Designing a minibinder against MgrA

How does a small protein cover greasy side chains when charged ones sit right beside them? That is the problem posed by this largely helical site on the HTH-type transcriptional regulator MgrA from Pirellulaceae, where leucines and valines lie among arginines, glutamates and aspartate.

Target sequence: MEETDLIERMLRAIRRVILKTSQYSRSLARNSGLTLPQLLCLRAIRDLSQEQDEVTAAQVSSRVGLAAPTVSRILERMERGQLIERIRNSPDRRRVLIHLTETGKQKLDGIPTPLQEQFVNRLLSLQEDEVRGLVTSLEQVVELMEAADLDAEPVISAEYEPREDRSRLN

Starting binder, 72 residues in three helices: SERFRRRSPAERRRVKARLESLFEEFILYLPAAQQVAEDAGDGGDEEADALVEEILRAALRQLREFLRVLAQ

Co-folded model of the target and the binder:
């Protein structure tokens, strides 16, 4: 009974996190006129541009963790919407450089970011033991979710590497 | 944390900016998956289902990276 109560409390906390992120993201979509996958890619392009001189679609794909065909479709729509430019035509699409347009920059700059700044500030003010406890607990939640996926799926890869190769879920 | 506060001002700004970016990316993944699922409608769409799974797996990877950076 106490274990069931704790499980319910944990699931309720997770649902509240999902609700908070959904409320925030719906506000972003409403204010920007972008789909959320577009917003993910646009932010990735901005961040990569601040880190390096050249940005390719492959780097965007790696940064957002989505498959290259998926990202290519999103980028094509963003180019048609004039949020990005493709600078070079080459036989190798990985050589095509991607830049934010002024419109794309303005869309991102118009998005309020108080949730993440406040949350990160609060995390950084915690005691080291408190932060370590949170990290450990959340890592365990992720591990439990990934283990449930392995138990529920047919064996497609025919591999058992539970400690070394959980990267398919990462 | 005290570990964060003892870093140089430049390192603190870099770590904080990194954490803010990772958190922002993470919190966008779940609603992006929801939006894809809503756009596909009730009928079951294998491509939309695969994309939702892709996005959710990316969300877990971003959470792991956020936790890794936070623990540094």
């Amino acid at each position: 009974m106490e274990e069931t109560d704790l499980i319910e409390r944990m699931l309720r906390a997770i649902r509240r996190v999902i609700l908070k992120t959904s409320q925030y993201s719906r506000s972003l979509a409403r204010n920007s006129g972008l789909t959320l996958p577009q917003l993910l890619c646009l932010r990735a392009i901005r961040d990569l541009s601040q880190e390096q001189d050249e940005v390719t679609a492959a780097q965007v794909s790696s940064r957002v963790g989505l498959a290259a065909p998926t990202v290519s479709r999103i980028l094509e729509r963003m180019e048609r919407g004039q949020l990005i430019e493709r600078i070079r035509n080459s036989p190798d699409r990985r050589r095509v450089l991607i830049h934010l347009t002024e419109t794309g920059k303005q869309k991102l700059d118009g998005i309020p970011t108080p949730l993440q700044e406040q949350f990160v500030n609060r995390l950084l003010s915690l005691q080291e033991d408190e932060v370590r406890g949170l990290v450990t607990s959340l890592e365990q939640v992720v591990e439990l979710m990934e283990a449930a996926d392995l138990d529920a799926e047919p064996v497609i890869s025919a591999e058992y590497e539970p400690r070394e190769d959980r990267s398919r879920l990462n | 944390s005290e570990r964060f506060r003892r870093r140089s001002p430049a390192e603190r700004r870099r770590v904080k900016a990194r954490l803010e970016s990772l958190f922002e990316e993470f919190i966008l993944y779940l609603p992006a998956a929801q939006q894809v699922a809503e756009d596909a409608g009730d009928g079951g769409d294998e491509e939309a289902d695969a994309l939702v799974e892709e996005i959710l797996r990316a969300a877990l990877r971003q959470l792991r990276e956020f936790l890794r950076v936070l623990a540094q």

All structures and outcomes here are computed, and none has been tested in the laboratory. Each variant is made from the best design so far, called the reference, and compared with it.

1. What does L70E do in binder helix 3, where Leu70 rests against the target's Leu123, Val131 and Val135? Result: Computed binding goes down, and the reference stands. The variant cannot be placed reliably on the target, probably because burying a carboxylate among hydrocarbon side chains strips away its water and offers nothing in return.

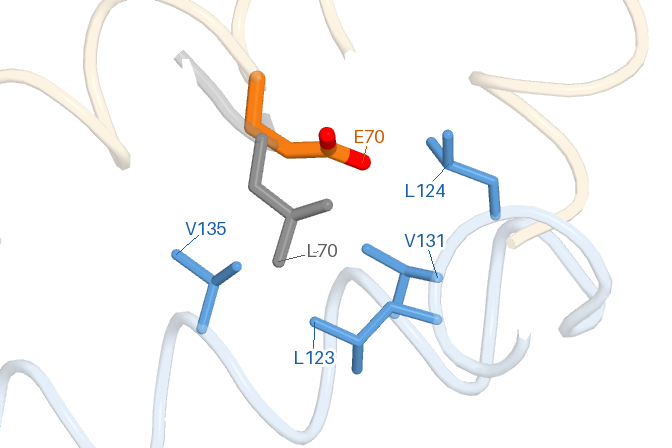
L70E overlaid on the reference pose near target Leu123, Leu124, Val131 and Val135, with the old side chain gray, the new one orange and target residues blue. Dashes in these pictures mark polar contacts in a single prediction; the discussion ignores those that don't recur across predictions.

2. Binder Pro31, in helix 2, touches target Thr21, Ser22 and Ser25, while Leu63 in helix 3 meets target Val142. What follows from P31A with L63V? Result: Predicted affinity is about the same, and neither mutation is kept. Ala31 lies against target Ser25 and Leu36, Val63 still reaches Val142, and binder Gln34 gains a hydrogen bond to target Ser22.

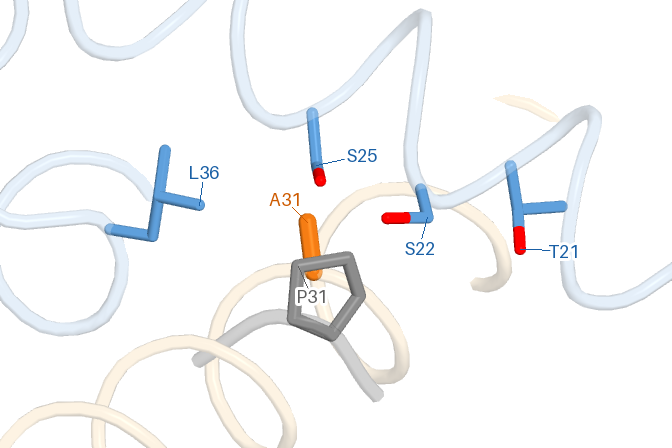
P31A with target Thr21, Ser22, Ser25 and Leu36.

3. In helix 2, Lys16 hydrogen-bonds to target Asn121 and leans on Leu124, and binder Gln35 touches target Thr35 and bonds to the Leu36 backbone. How do K16Y and Q35I fare together? Result: Predicted affinity is lower, so both are dropped. No dependable binding arrangement emerges. Lost hydrogen bonds may be the cause, but the two mutations cannot be judged separately.

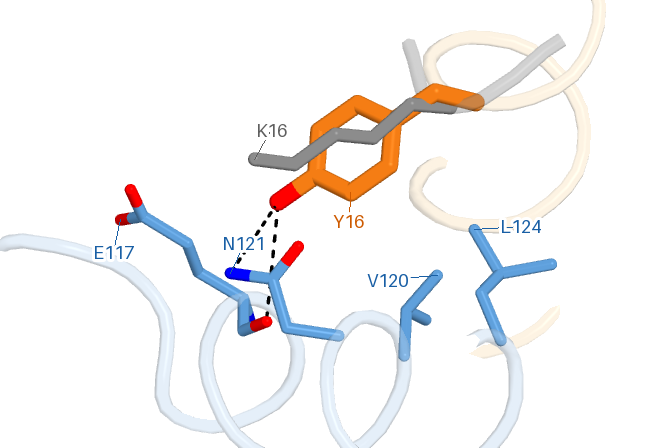
K16Y beside target Glu117, Val120, Asn121 and Leu124.

4. What if R61S shortens the helix 3 arginine that hydrogen-bonds to the backbone of target Gly65? Result: Computed binding is essentially unchanged, and Arg61 stays. Serine makes no lasting contact, which suggests that this hydrogen bond contributes little.

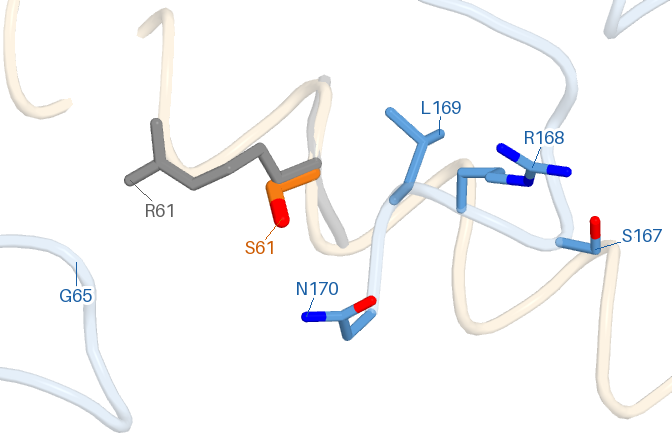
R61S with target Gly65, Ser167, Arg168, Leu169 and Asn170.

5. Binder Glu24 forms a salt bridge with target Arg43 and touches Gln116, while binder Asp39 has no steady partner. What comes of E24M and D39E, both in helix 2? Result: Computed binding goes up, and this variant becomes the reference. Met24 keeps contact with Arg43 and Gln116 and also reaches target Leu28. Elsewhere, binder Pro31 gains contact with target Leu36, and binder Glu54 with target Leu66. Since Glu39 still lacks a partner, nonpolar packing by methionine is a plausible explanation, though its effect is not isolated.

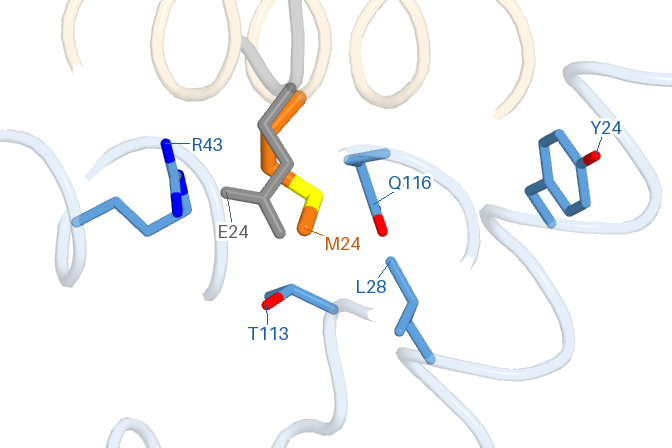
E24M among target Tyr24, Leu28, Arg43, Thr113 and Gln116.

6. Met24 now sits against target Leu28, Arg43 and Gln116, and Gln62 in helix 3 grazes target Arg63. Where does M24E with Q62E lead? Result: Predicted affinity is lower, and the reference is retained. The binder's position becomes uncertain. Losing methionine's packing may contribute, but the starting design docked with Glu24, so the added charge at binder position 62 may matter too.

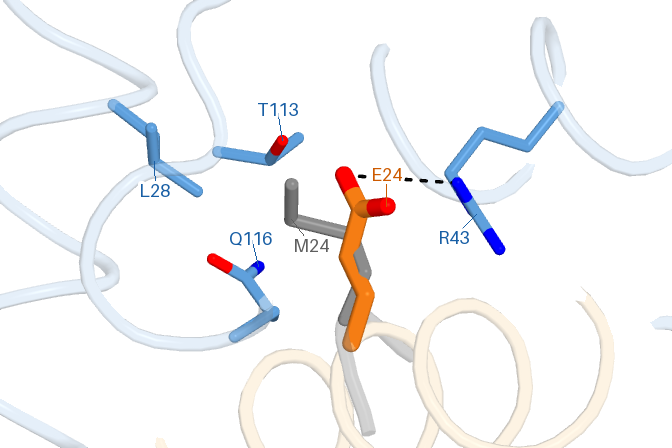
M24E with target Leu28, Arg43, Thr113 and Gln116.

7. How about K16V with Q35N, replacing the lysine that contacts target Asn121 and Leu124 and the glutamine that contacts target Thr35 and Leu36? Result: Computed binding goes down, and neither is adopted. There is no trustworthy complex to inspect. Valine's side chain cannot hydrogen-bond and asparagine has less reach than glutamine, so either change could be responsible.

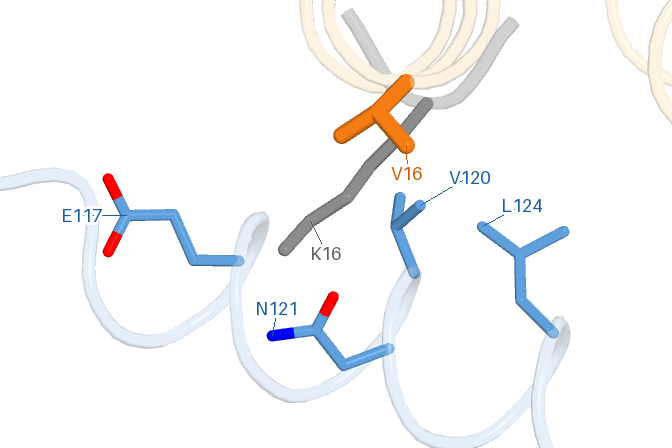
K16V beside target Glu117, Val120, Asn121 and Leu124.

8. Tyr29 in helix 2 lies on target Leu40 and hydrogen-bonds to the Val64 backbone. What does Y29L do by itself? Result: Predicted affinity is much higher, giving a new reference. Leu29 nestles against target Leu40 and Leu66. Binder Ser21 bonds to target Asp47, binder Arg61 bonds to the target's Ser62 backbone, and binder Ala58 meets target Gly65, while binder Ala32 and Gln35 lose contacts. A compact aliphatic side chain probably fits these two leucines better than a phenol ring does, letting the helices settle differently.

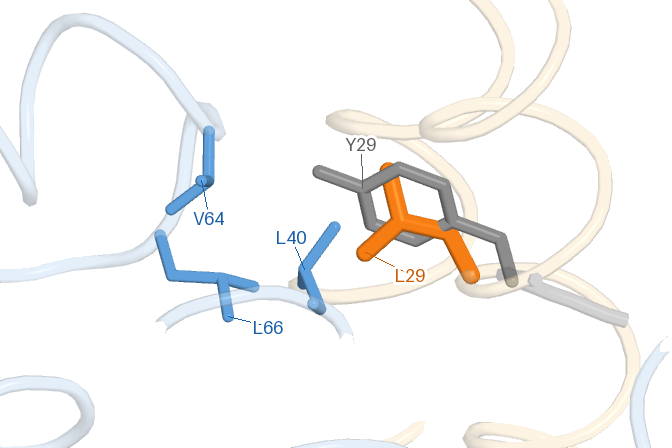
Y29L with target Leu40, Val64 and Leu66.

9. Ser21 in helix 2 hydrogen-bonds to target Asp47, whereas Asp45 in a binder loop has no stable contact. What happens with S21D and D45G? Result: Computed binding goes down sharply, and both are discarded. Asp21 forms a salt bridge with target Arg43 but sits close to the negative Asp47, and binder Glu54 and Arg61 each lose a hydrogen bond. Repulsion may outweigh the new bridge, and glycine may also loosen the loop.

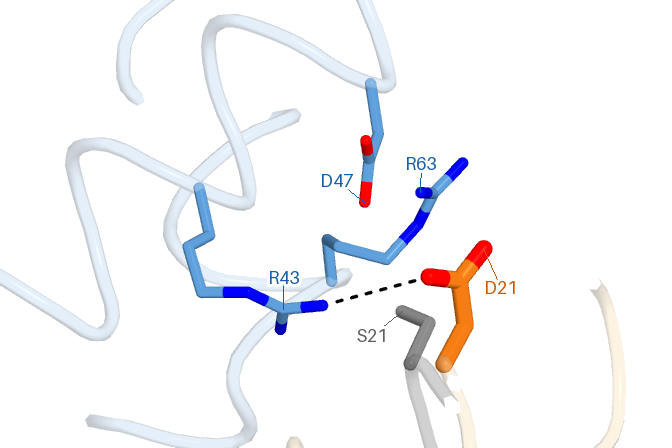
S21D near target Arg43, Asp47 and Arg63.

10. In helix 3, Leu51 touches target Leu169, while binder Glu54 lies along target Leu66 and Ala67, bonding to the Ala67 backbone and to Thr70. What is the effect of L51F plus E54H? Result: Predicted affinity hardly moves, and the reference stands. Phe51 finds no steady partner, and His54 bonds to the backbone of target Gly65. Helix 2 gains contacts at target Leu36 and Pro37 but loses some at Leu28 and Leu40, perhaps an even trade.

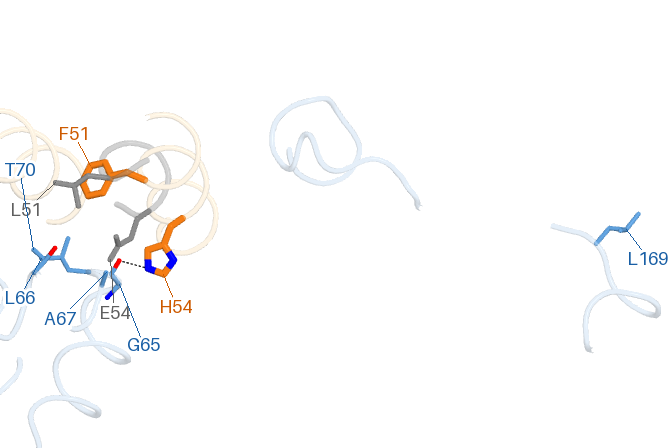
L51F and E54H with target Gly65, Leu66, Ala67, Thr70 and Leu169.

11. Pro31 in helix 2 touches target Ser22 and Leu36, and its neighbour Ala32 only brushes Leu36. How does the design respond to P31G with A32W? Result: Computed binding goes up, and both mutations join the reference. Trp32 spreads across target Leu36, Pro37, Leu66 and Ile74, while Gly31 makes only glancing contacts. The indole probably fills a hydrophobic space that alanine left open. Glycine may help make room, but neither mutation is tried alone.

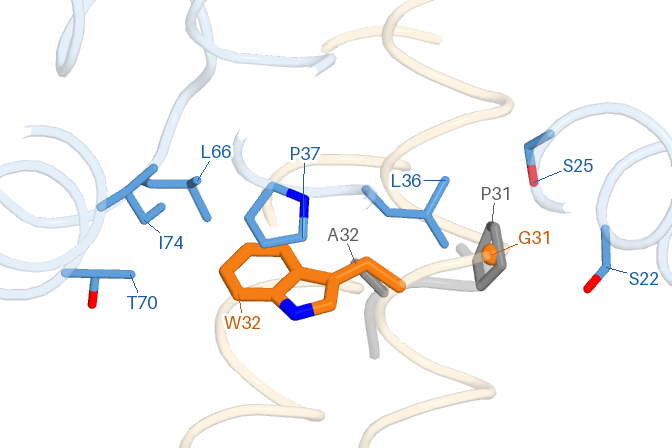
P31G and A32W with target Ser22, Ser25, Leu36, Pro37, Leu66, Thr70 and Ile74.

12. Glu25 in helix 2 touches target Leu40 and pairs with Arg63, though it lies near Asp47. Val52 in helix 3 has no regular target contact. What do E25W and V52Q bring? Result: Predicted affinity is lower, so the reference stays. Trp25 lies against target Leu40, Arg43 and Ala44, and Gln52 remains without a partner. The salt bridge is gone, as are hydrogen bonds to target Ser25 and Ser62. Those losses may outweigh the new packing, or polar Gln52 may unsettle the binder's own fold.

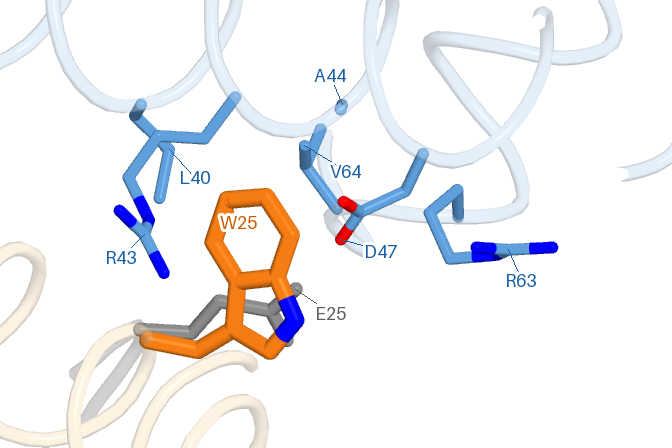
E25W among target Leu40, Arg43, Ala44, Asp47, Arg63 and Val64.

13. In helix 2, Gln35 now only skims target Arg26 and Leu36, while binder Glu38 forms a salt bridge with Arg26. What about Q35L with E38M? Result: Computed binding stays about level, and neither is carried forward. Leu35 rests on Leu36, Met38 has no lasting contact, and binder Ile27 and Leu28 lose their interactions with target Ser25. The added packing may offset these losses.

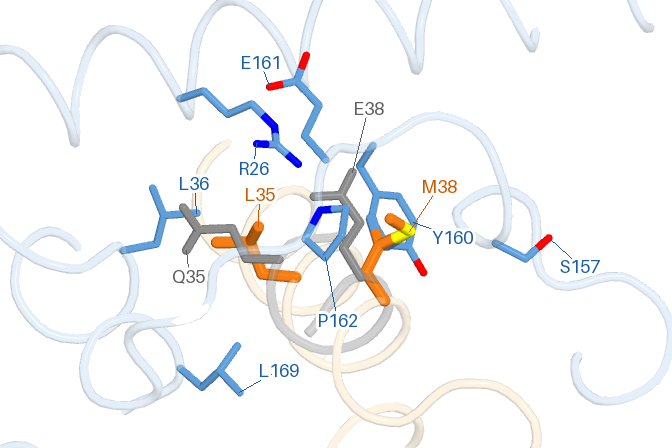
Q35L and E38M with target Arg26, Leu36, Ser157, Tyr160, Glu161, Pro162 and Leu169.

14. Phe23 in helix 2 lies against target Gln116 and Phe119, and binder Glu54 engages target Leu66, Ala67 and Thr70. How do F23L and E54Q compare? Result: Predicted affinity is much the same, leaving the reference in place. Both new side chains keep their predecessors' partners, suggesting that neither the aromatic ring nor the negative charge is essential.

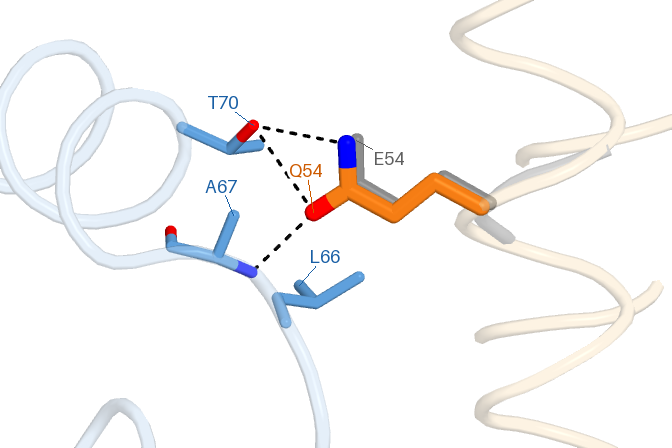
E54Q with target Leu66, Ala67 and Thr70.

15. Arg61 in helix 3 now hydrogen-bonds to the backbone of target Ser62. What does R61K do? Result: Computed binding holds roughly steady, and the mutation is not kept. Lysine makes the same bond. Together with the earlier serine variant, this points to a tolerant position.

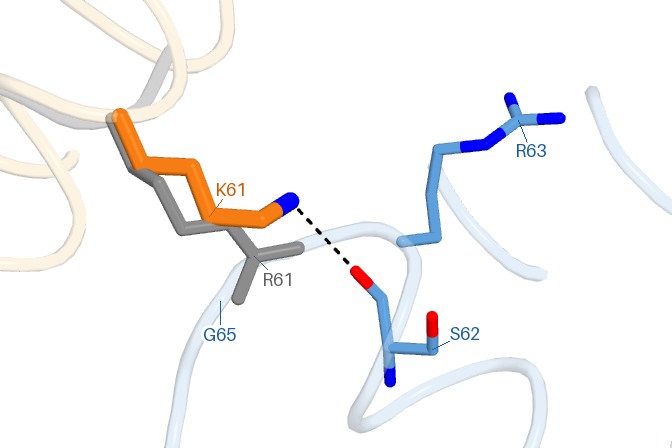
R61K beside target Ser62, Arg63 and Gly65.

The best design overall is variant 11, carrying E24M, Y29L, P31G, A32W and D39E. Its predicted affinity is much higher than that of the starting binder, and its interface is modelled with confidence.

Final sequence: SERFRRRSPAERRRVKARLESLFMEFILLLGWAQQVAEEAGDGGDEEADALVEEILRAALRQLREFLRVLAQ

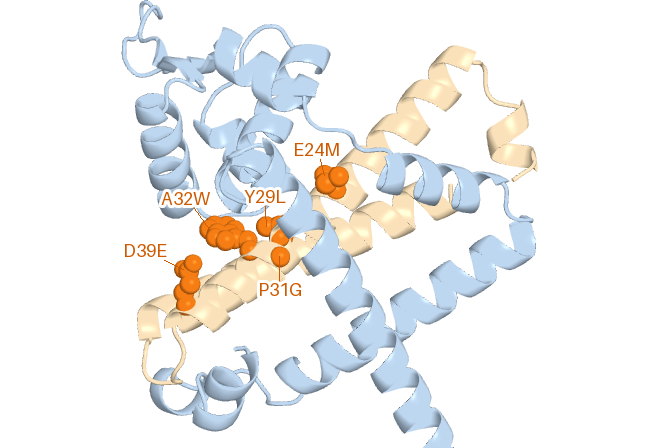
The whole final complex, with the target pale blue, the binder pale orange and side chains that differ from the start as orange spheres.

What, then, does this target want? The predictions favor well-fitted nonpolar side chains along binder helix 2. The clearest case is leucine at position 29, against target Leu40 and Leu66. Methionine at 24 and tryptophan at 32 are also favored, though each arrived with a second mutation. In helix 3, Leu63, Phe66, Leu67 and Leu70 cover another hydrophobic patch of the target.

Around this packing, the predictions favor keeping the binder's polar Lys16, Ser21 and Glu25, facing target Asn121, Asp47 and Arg63 respectively, although that evidence comes from paired mutations. Binder positions 23, 54 and 61 appear to allow alternatives. The predictions argue against an acid at binder position 70 and, less directly, against an acid facing target Asp47 or a bulky ring in place of binder Glu25.